# Mutating a minibinder against a Saccharothrix DUF4189 protein

The target was a DUF4189 domain-containing protein from Saccharothrix.

Target sequence: MELVVGEGVGRIRTSGASGPNIFELTIASSGARIDASSLQCVDAEVAVCLVRGEVRGEVLGEVLVRRSGAWSRAQVPYLASGAYLALQDVNKDTVADVVAVQRACQAGADCSRWFAQVFSLTGGGGELGCTPVVRSAESLPGWPTVTPDPSDLRQCGA

Starting minibinder sequence: QSELDKLYEERYKIVEDLAKKYGLNSKVFYDMLRIMYAAPLKMGKEEFKKKMEKFIEEYLKKQ

Modelled complex:
């Protein structure tokens, strides 16, 4: 896996049993800032790579998943309004999940509410849930890394 | 850069107005923002709004 970035352009070159493939990064086309440190990969039977980029003070994430030797790109990037986006196997199914820190803000309100939203990359990429809202980012599970306990995840939006 | 900021301000406003009009919860609003960031920058304002309305229509059918 090789990340290639330039002015407003981002590409990922994959390698594997199917041969090399090139994915245009949606987040680069969206105007997100990407550099060499943006890439995080978890190498496992189902491999997952995340490319992070900042736009408007938020972080977008491009996700690529290798299954059965073939890479595919998630069609819609992930968004972290709290500027933390990372891979972790939260539900312990050996496939990395997406952990996105969000700010629980309403328009014009003081944005002192935070939570982590977790997405599975197994099957259709469903949402696993959200942690309880806290008043500071430092109160998120495992801060400064965000490591939600699966038993604390609740239905998001409630 | 200024033009990109103006574009996203306009699109964000469209998303906010639609979410308010249909009483959509924060989870749906988040999904709309993901679609907003994925949409081509060259997409016109009316086409973008129709794209969001189509997403909302599909969401409401699942209710």
């Amino acid at each position: 896996m090789e990340l290639v970035v330039g002015e407003g352009v981002g590409r990922i070159r994959t390698s594997g049993a199917s041969g090399p493939n090139i994915f245009e990064l949606t987040i680069a086309s969206s105007g997100a800032r990407i550099d060499a440190s943006s890439l995080q990969c978890v190498d496992a039977e189902v491999a997952v790579c995340l490319v992070r980029g900042e736009v408007r003070g938020e972080v977008l994430g491009e996700v690529l998943v290798r299954r059965s030797g073939a890479w595919s790109r998630a069609q819609v990037p992930y968004l972290a309004s709290g500027a933390y986006l990372a891979l972790q196997d939260v539900n312990k199914d050996t496939v990395a999940d997406v952990v996105a820190v969000q700010r629980a803000c309403q328009a014009g309100a003081d944005c002192s509410r935070w939570f982590a939203q977790v997405f599975s990359l197994t099957g259709g990429g469903g949402e696993l849930g959200c942690t309880p809202v806290v008043r500071s980012a430092e109160s998120l599970p495992g801060w400064p890394t965000v490591t939600p306990d699966p038993s604390d995840l609740r239905q998001c939006g409630a | 850069q200024s033009e990109l900021d103006k574009l996203y301000e306009e699109r964000y406003k469209i998303v906010e107005d639609l979410a308010k009009k249909y009483g959509l919860n924060s989870k749906v609003f988040y999904d709309m923002l993901r679609i907003m960031y994925a949409a081509p920058l060259k997409m016109g304002k009316e086409e973008f709004k129709k794209k969001m309305e189509k997403f909302i229509e599909e969401y409401l059918k699942k209710q």

All structures and binding effects described here were predicted by computer, and none was measured in a laboratory.

## 1. p.Tyr37Leu

The first trial put leucine in place of Tyr37, in the binder's second helix. The tyrosine lay against target Val55, Leu60 and Leu79 and hydrogen-bonded to Arg56 and Glu58, while its backbone bonded to Ser30.

The variant was predicted to perform far worse than the starting design. It could not be placed reliably on the target. Leucine is hydrophobic too, but probably could not replace the ring's reach and polar tip.

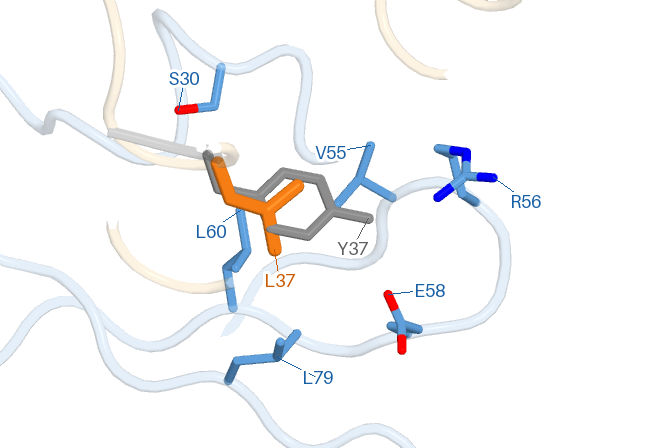
The p.Tyr37Leu variant laid onto the earlier pose, with the old side chain gray, the new one orange, and target Ser30, Val55, Arg56, Glu58, Leu60 and Leu79 blue. Dashes in these pictures mark polar contacts in a single prediction; the description keeps to bonds found in a majority of the models.

## 2. p.Asp17Glu

Asp17, in the binder's first helix, had no lasting contact with the target and was lengthened to glutamate.

Compared with the starting design, the computed outcome was a wash, and the mutation was not kept. Glu17 found no partner either, so keeping the same charge away from the interface presumably changed little.

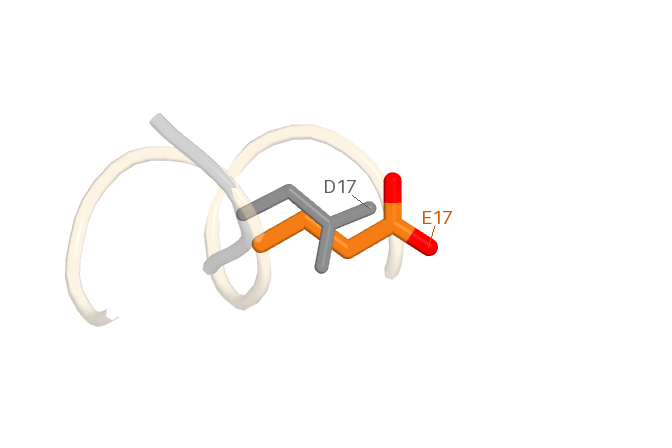
The p.Asp17Glu site, with no target residue near enough to draw.

## 3. p.Arg34Tyr

Tyrosine replaced Arg34, in the binder's second helix. The arginine rested on target Val76 and Tyr78 and hydrogen-bonded to the backbone of Val76 and Pro77.

The predicted verdict was severe impairment relative to the starting design. No dependable binding pose emerged. A rigid ring probably could not mimic arginine's flexible reach toward backbone oxygens.

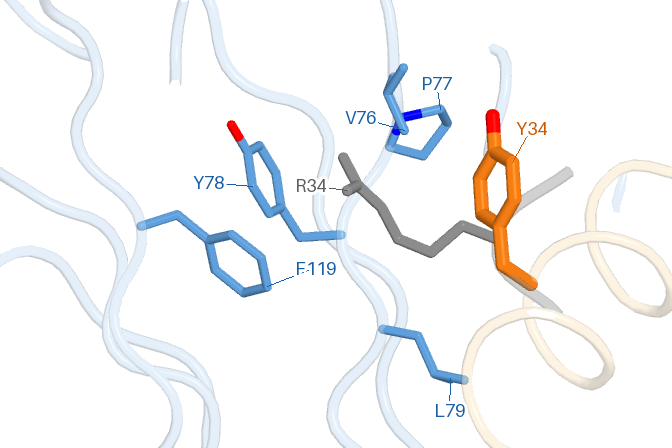
The p.Arg34Tyr mutation beside target Val76, Pro77, Tyr78, Leu79 and Phe119.

## 4. p.Leu41Lys

Leu41, in a binder loop, only grazed target Ser29 and Ser30. It was changed to lysine.

As I read the prediction, this was a large gain, and the variant became the best design so far. Lys41 itself merely brushed Ser29, but the binder shifted. Its Leu4 now met target Ser30, its Asp5 formed a salt bridge with target Arg56, and its Tyr8 hydrogen-bonded to the side chain of Ser30 instead of the backbone. Binder Tyr30 gave up its bond to the target's Leu79 backbone and its contact with Phe119. The benefit may have come from this repositioning, which engaged more of the first helix.

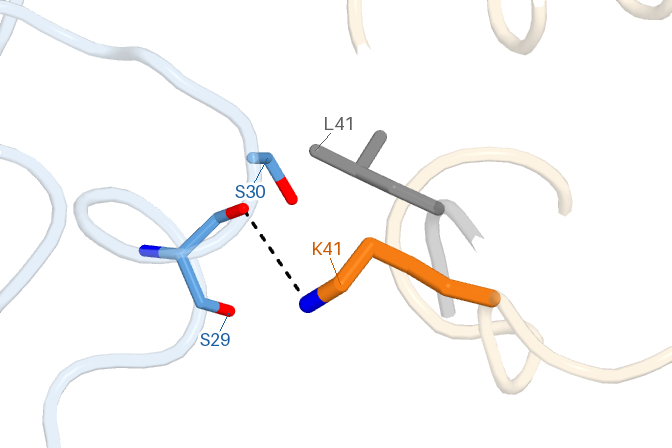
The p.Leu41Lys mutation beside target Ser29 and Ser30.

## 5. p.Arg34Asn

With Lys41 carried forward, binder Arg34 touched target Val76, Tyr78 and Phe119 and hydrogen-bonded to the Pro77 backbone. This trial made it asparagine.

The new form was predicted to grip far less tightly than the best design so far. Its position on the target was uncertain. Asparagine can donate hydrogen bonds, but was probably too short to cover this hydrophobic patch and reach the backbone.

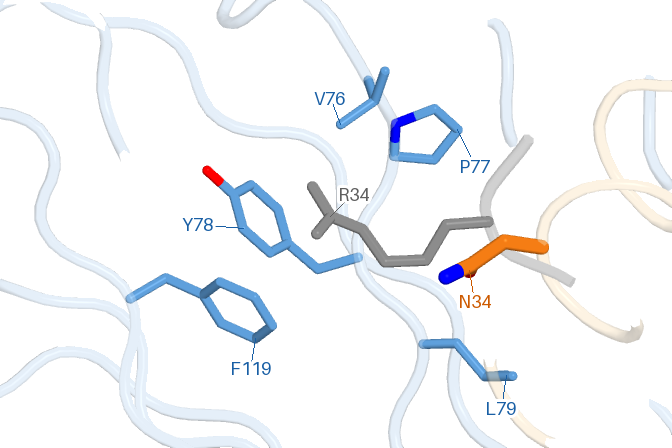
The p.Arg34Asn mutation with target Val76, Pro77, Tyr78, Leu79 and Phe119.

## 6. p.Tyr37Val

Valine replaced binder Tyr37, which now sat against target Ser30, Leu60 and Leu79 and hydrogen-bonded to Arg56.

The short version was much worse predicted binding. Val37 touched target Leu60 and Pro77 and bonded to Ser30 through its backbone, but no longer engaged Leu79 or Arg56. Binder Asp5 also lost its salt bridge to Arg56, suggesting that the tyrosine helped organize this region.

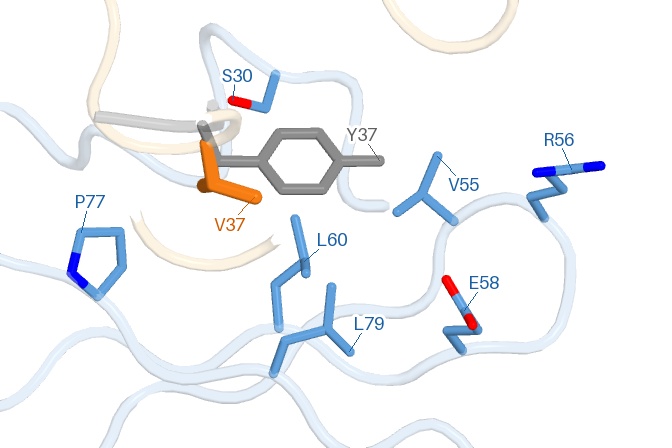
The p.Tyr37Val mutation among target Ser30, Val55, Arg56, Glu58, Leu60, Pro77 and Leu79.

## 7. p.Tyr37Asp

The same binder tyrosine, with its contacts to target Ser30, Arg56, Leu60 and Leu79, was next changed to aspartate.

In the prediction, this variant performed far worse than the best design so far. No convincing complex formed. Although Arg56 offered an opposite charge, a short acid was probably a poor fit beside the leucines.

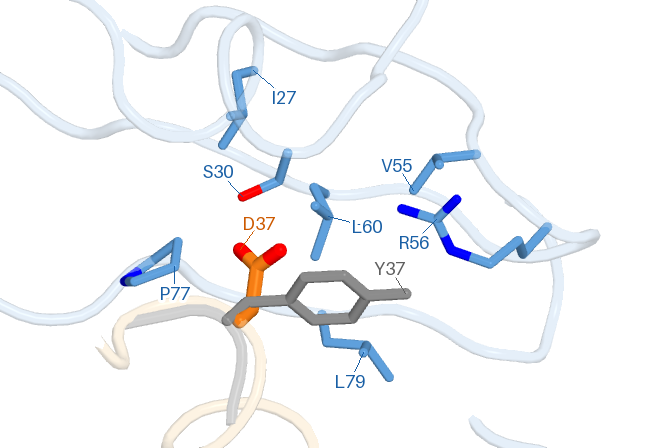
The p.Tyr37Asp variant laid onto the earlier pose, near target residues including Ser30, Arg56, Leu60 and Leu79.

## 8. p.Ser26Asn

Ser26, in the binder's second helix, became asparagine. The serine nestled against target Ala104 and Phe115 and hydrogen-bonded to the Cys105 backbone.

Against the best design so far, the modelled outcome was a draw, so serine stayed. Asn26 preserved those interactions and also leaned on Cys105. Another small polar side chain could apparently do the same job.

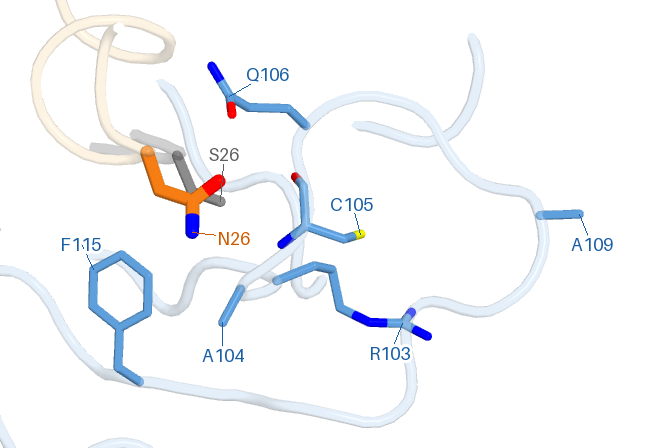
The p.Ser26Asn mutation with target Arg103, Ala104, Cys105, Gln106, Ala109 and Phe115.

## 9. p.Lys41Pro

Proline replaced binder Lys41, the loop residue that lightly touched target Ser29.

The computed verdict for binding was impairment. Pro41 made no consistent target contact. Proline restricts the backbone and may have altered the loop, but so faint a lost contact explained little.

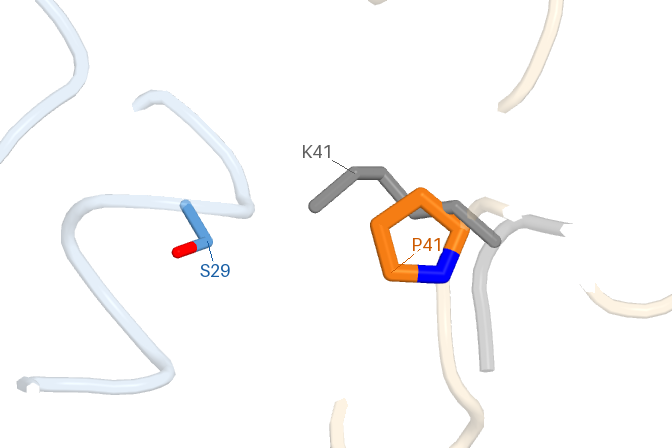
The p.Lys41Pro mutation beside target Ser29.

## 10. p.Lys41Gly

Binder Lys41 was then changed to glycine, removing the side chain that skimmed target Ser29.

I read this prediction as a large loss. Gly41 had no stable partner, and binder Leu4 left target Ser30, although the backbone of binder Tyr37 gained a hydrogen bond to that serine. Position 41 seemed to act indirectly, by influencing how the binder sat.

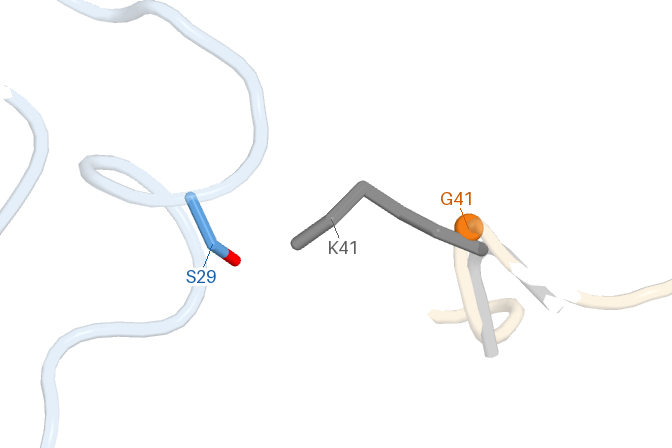
The p.Lys41Gly mutation beside target Ser29.

## 11. p.Asp31Glu

Asp31, in the binder's second helix, hydrogen-bonded to target Gln117 while lying near the like charge of Glu127. It was changed to glutamate.

This form was expected to hold the target far less tightly. Glu31 lost the hydrogen bond, binder Leu4 parted from target Ser30, and binder Arg34 from target Phe119. The charge was unchanged, so the extra length probably spoiled the geometry.

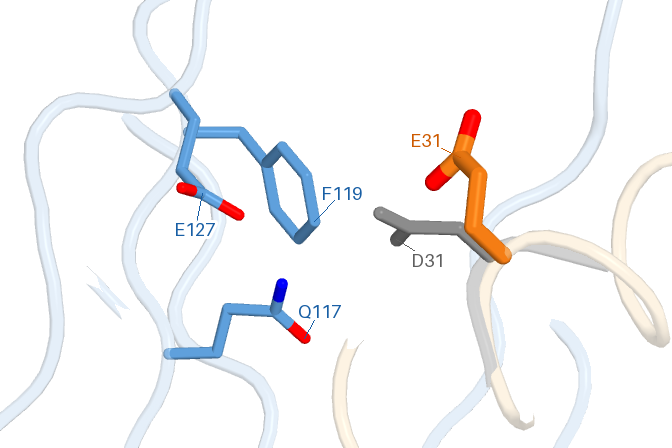
The p.Asp31Glu mutation with target Gln117, Phe119 and Glu127.

## 12. p.Arg34Gly

Glycine replaced binder Arg34, which spanned target Val76, Tyr78 and Phe119 and bonded to the Pro77 backbone.

In short, predicted binding was far worse. The model found no trustworthy placement. Glycine offers no side chain and tends to destabilize helices, but the tyrosine and asparagine results suggested that arginine's own interactions were the main thing missing.

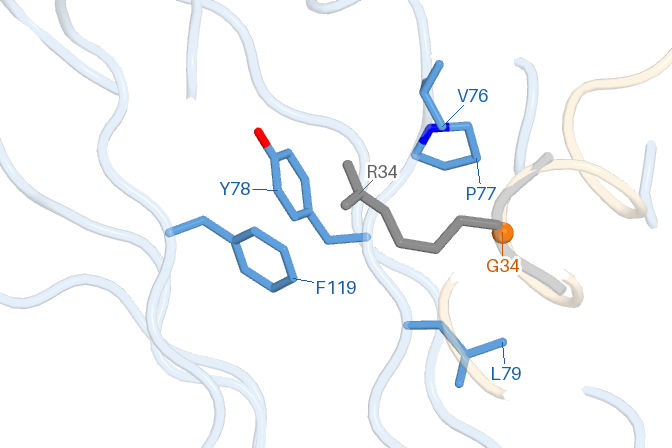
The p.Arg34Gly variant laid onto the earlier pose, with target Val76, Pro77, Tyr78, Leu79 and Phe119.

## 13. p.Glu16Asp

Glu16, in the binder's first helix, had no regular target partner and was shortened to aspartate.

The variant was predicted to perform on par with the best design so far and was not adopted. Asp16 also stayed clear of the target, which likely explained the indifference.

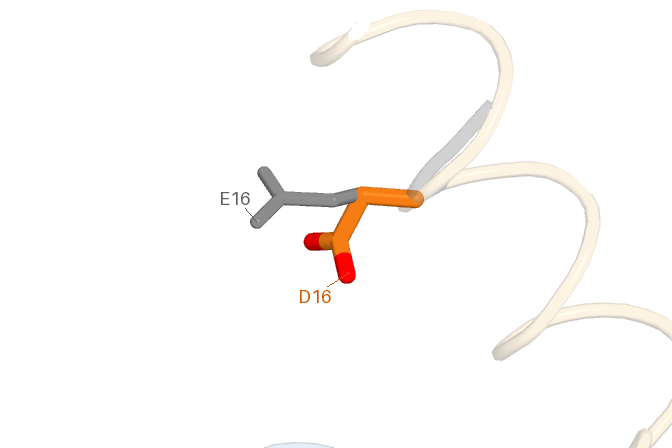
The p.Glu16Asp site, with no target residue close enough to show.

## 14. p.Asp31Gln

Binder Asp31, bonded to target Gln117 and close to negatively charged Glu127, became a neutral glutamine.

Next to the best design so far, the computed outcome was a heavy loss. Gln31 held no lasting target contact, and binder Arg34 again lost target Phe119. Any relief from charge repulsion was apparently outweighed by a side chain that, like glutamate, was too long.

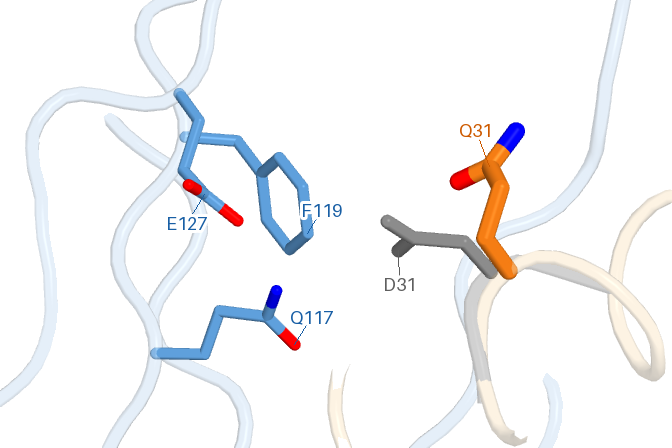
The p.Asp31Gln mutation with target Gln117, Phe119 and Glu127.

## 15. p.Asp5His

Histidine replaced Asp5, the residue in the binder's first helix that formed a salt bridge with target Arg56.

With this mutation, the modelled verdict was major impairment. The binder had no well-defined pose. Histidine is bulkier and mostly neutral, so losing the charge pair was the likely cause.

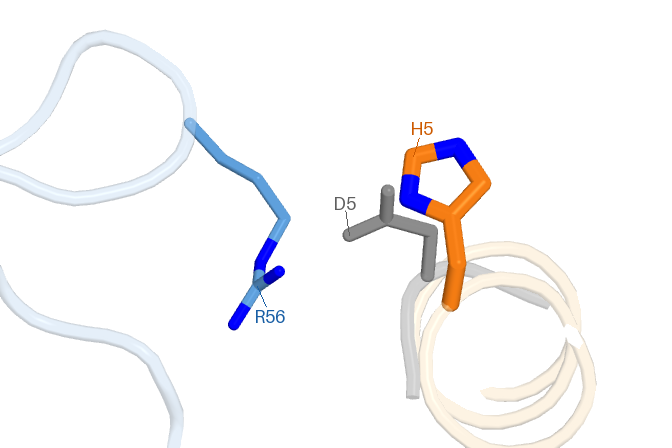
The p.Asp5His variant laid onto the earlier pose, beside target Arg56.

## 16. p.Tyr30Gln

Tyr30, in the binder's second helix, became glutamine. The tyrosine pressed against target Leu79, Ser81, Gln102 and Arg103, hydrogen-bonding to Ser81 and the Arg103 backbone.

To my eye, the prediction showed a large loss. Gln30 kept only the Ser81 bond and the Gln102 contact. Binder Ser26, Arg34 and Ala38 also lost touch with target Phe115, Phe119 and Val76, respectively. The ring probably helped seat the whole helix.

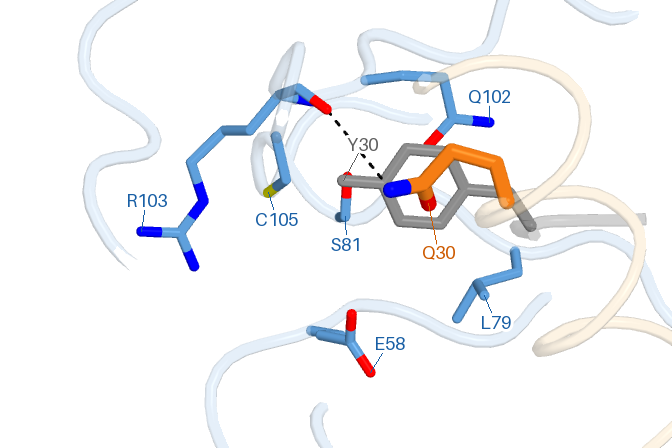
The p.Tyr30Gln mutation among target Glu58, Leu79, Ser81, Gln102, Arg103 and Cys105.

## 17. p.Ser26Gly

Glycine replaced binder Ser26, which touched target Ala104 and Phe115 and bonded to the Cys105 backbone.

The glycine form was computed to grip much less tightly. Its placement could not be trusted. Unlike serine or asparagine, glycine had no side chain to offer the target's loop, and it may also have loosened the helix.

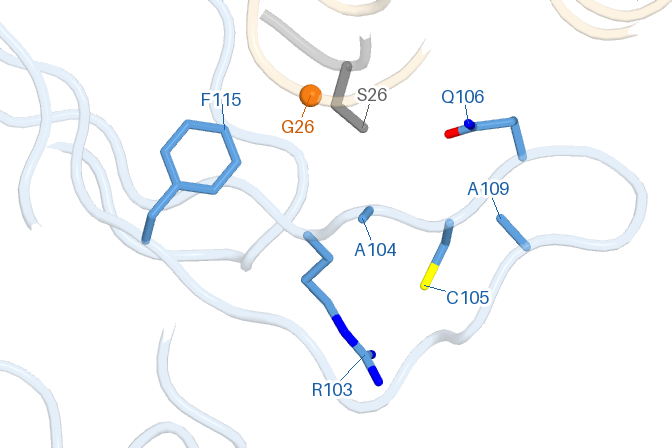
The p.Ser26Gly mutation with target Arg103, Ala104, Cys105, Gln106, Ala109 and Phe115.

## 18. p.Leu4His

Leu4, in the binder's first helix, rested on target Ser30 and was changed to histidine.

Put briefly, binding was predicted to be far worse. The binder took a different pose, with His4 on target Val76, Tyr78 and Phe119, the patch previously covered by binder Arg34. The more polar ring may have disfavored the earlier arrangement, though the contacts did not show why.

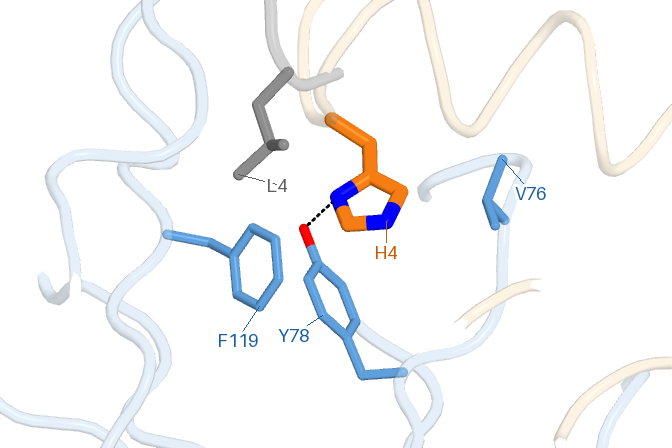
The p.Leu4His mutation with the old binder laid onto the new pose, beside target Val76, Tyr78 and Phe119.

## 19. p.Tyr12Arg

Tyr12, in the binder's first helix, hydrogen-bonded to target Glu58. It was replaced by arginine.

The variant was predicted to perform better than the best design so far, and it was kept. Arg12 formed a salt bridge with Glu58, while binder Tyr30 and Tyr37 both lost contact with target Leu79. Pairing opposite charges apparently outweighed that lost packing.

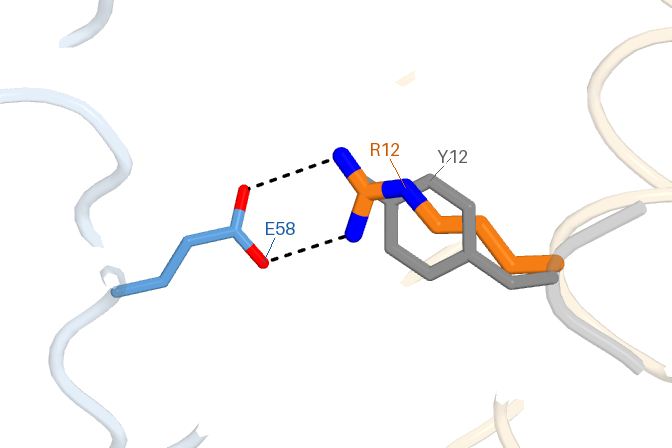
The p.Tyr12Arg mutation beside target Glu58.

## What the target wants from a binder

The best design overall combined p.Leu41Lys and p.Tyr12Arg. It had a confidently modelled interface and was predicted to bind far better than the starting design.

Final sequence: QSELDKLYEERRKIVEDLAKKYGLNSKVFYDMLRIMYAAPKKMGKEEFKKKMEKFIEEYLKKQ

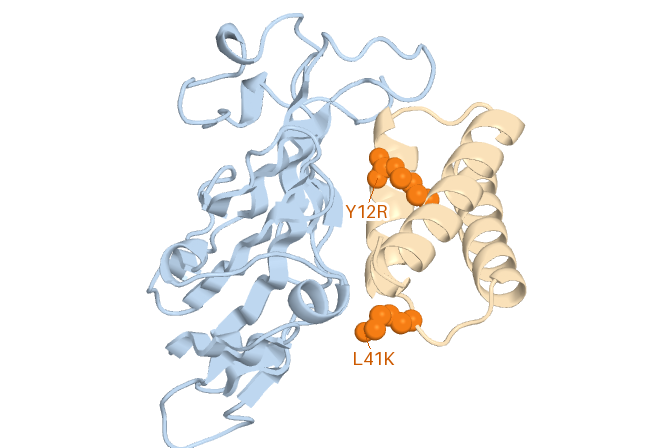
The whole final complex, with the target pale blue, the binder pale orange and the side chains that differ from the start as orange spheres.

Along the binder's second helix, the predictions favored a small polar residue at 26, either serine or asparagine, and a short aspartate at 31 facing target Gln117. They favored large tyrosines at 30 and 37, and an arginine at 34 that could cross target Val76, Tyr78 and Phe119 while bonding to the Pro77 backbone.

On the first helix, they favored leucine at 4 against target Ser30, along with complementary charges: aspartate at 5 for target Arg56 and arginine at 12 for target Glu58. In the loop, lysine at 41 outperformed leucine, proline and glycine, and it hydrogen-bonded to target Ser29 in the final model.

The predictions argued against shrinking binder Tyr30 or Tyr37, replacing Arg34, lengthening Asp31, or putting glycine at 26 or histidine at 4 or 5. Swapping one acid for the other at binder positions 16 and 17, away from the target, made little predicted difference.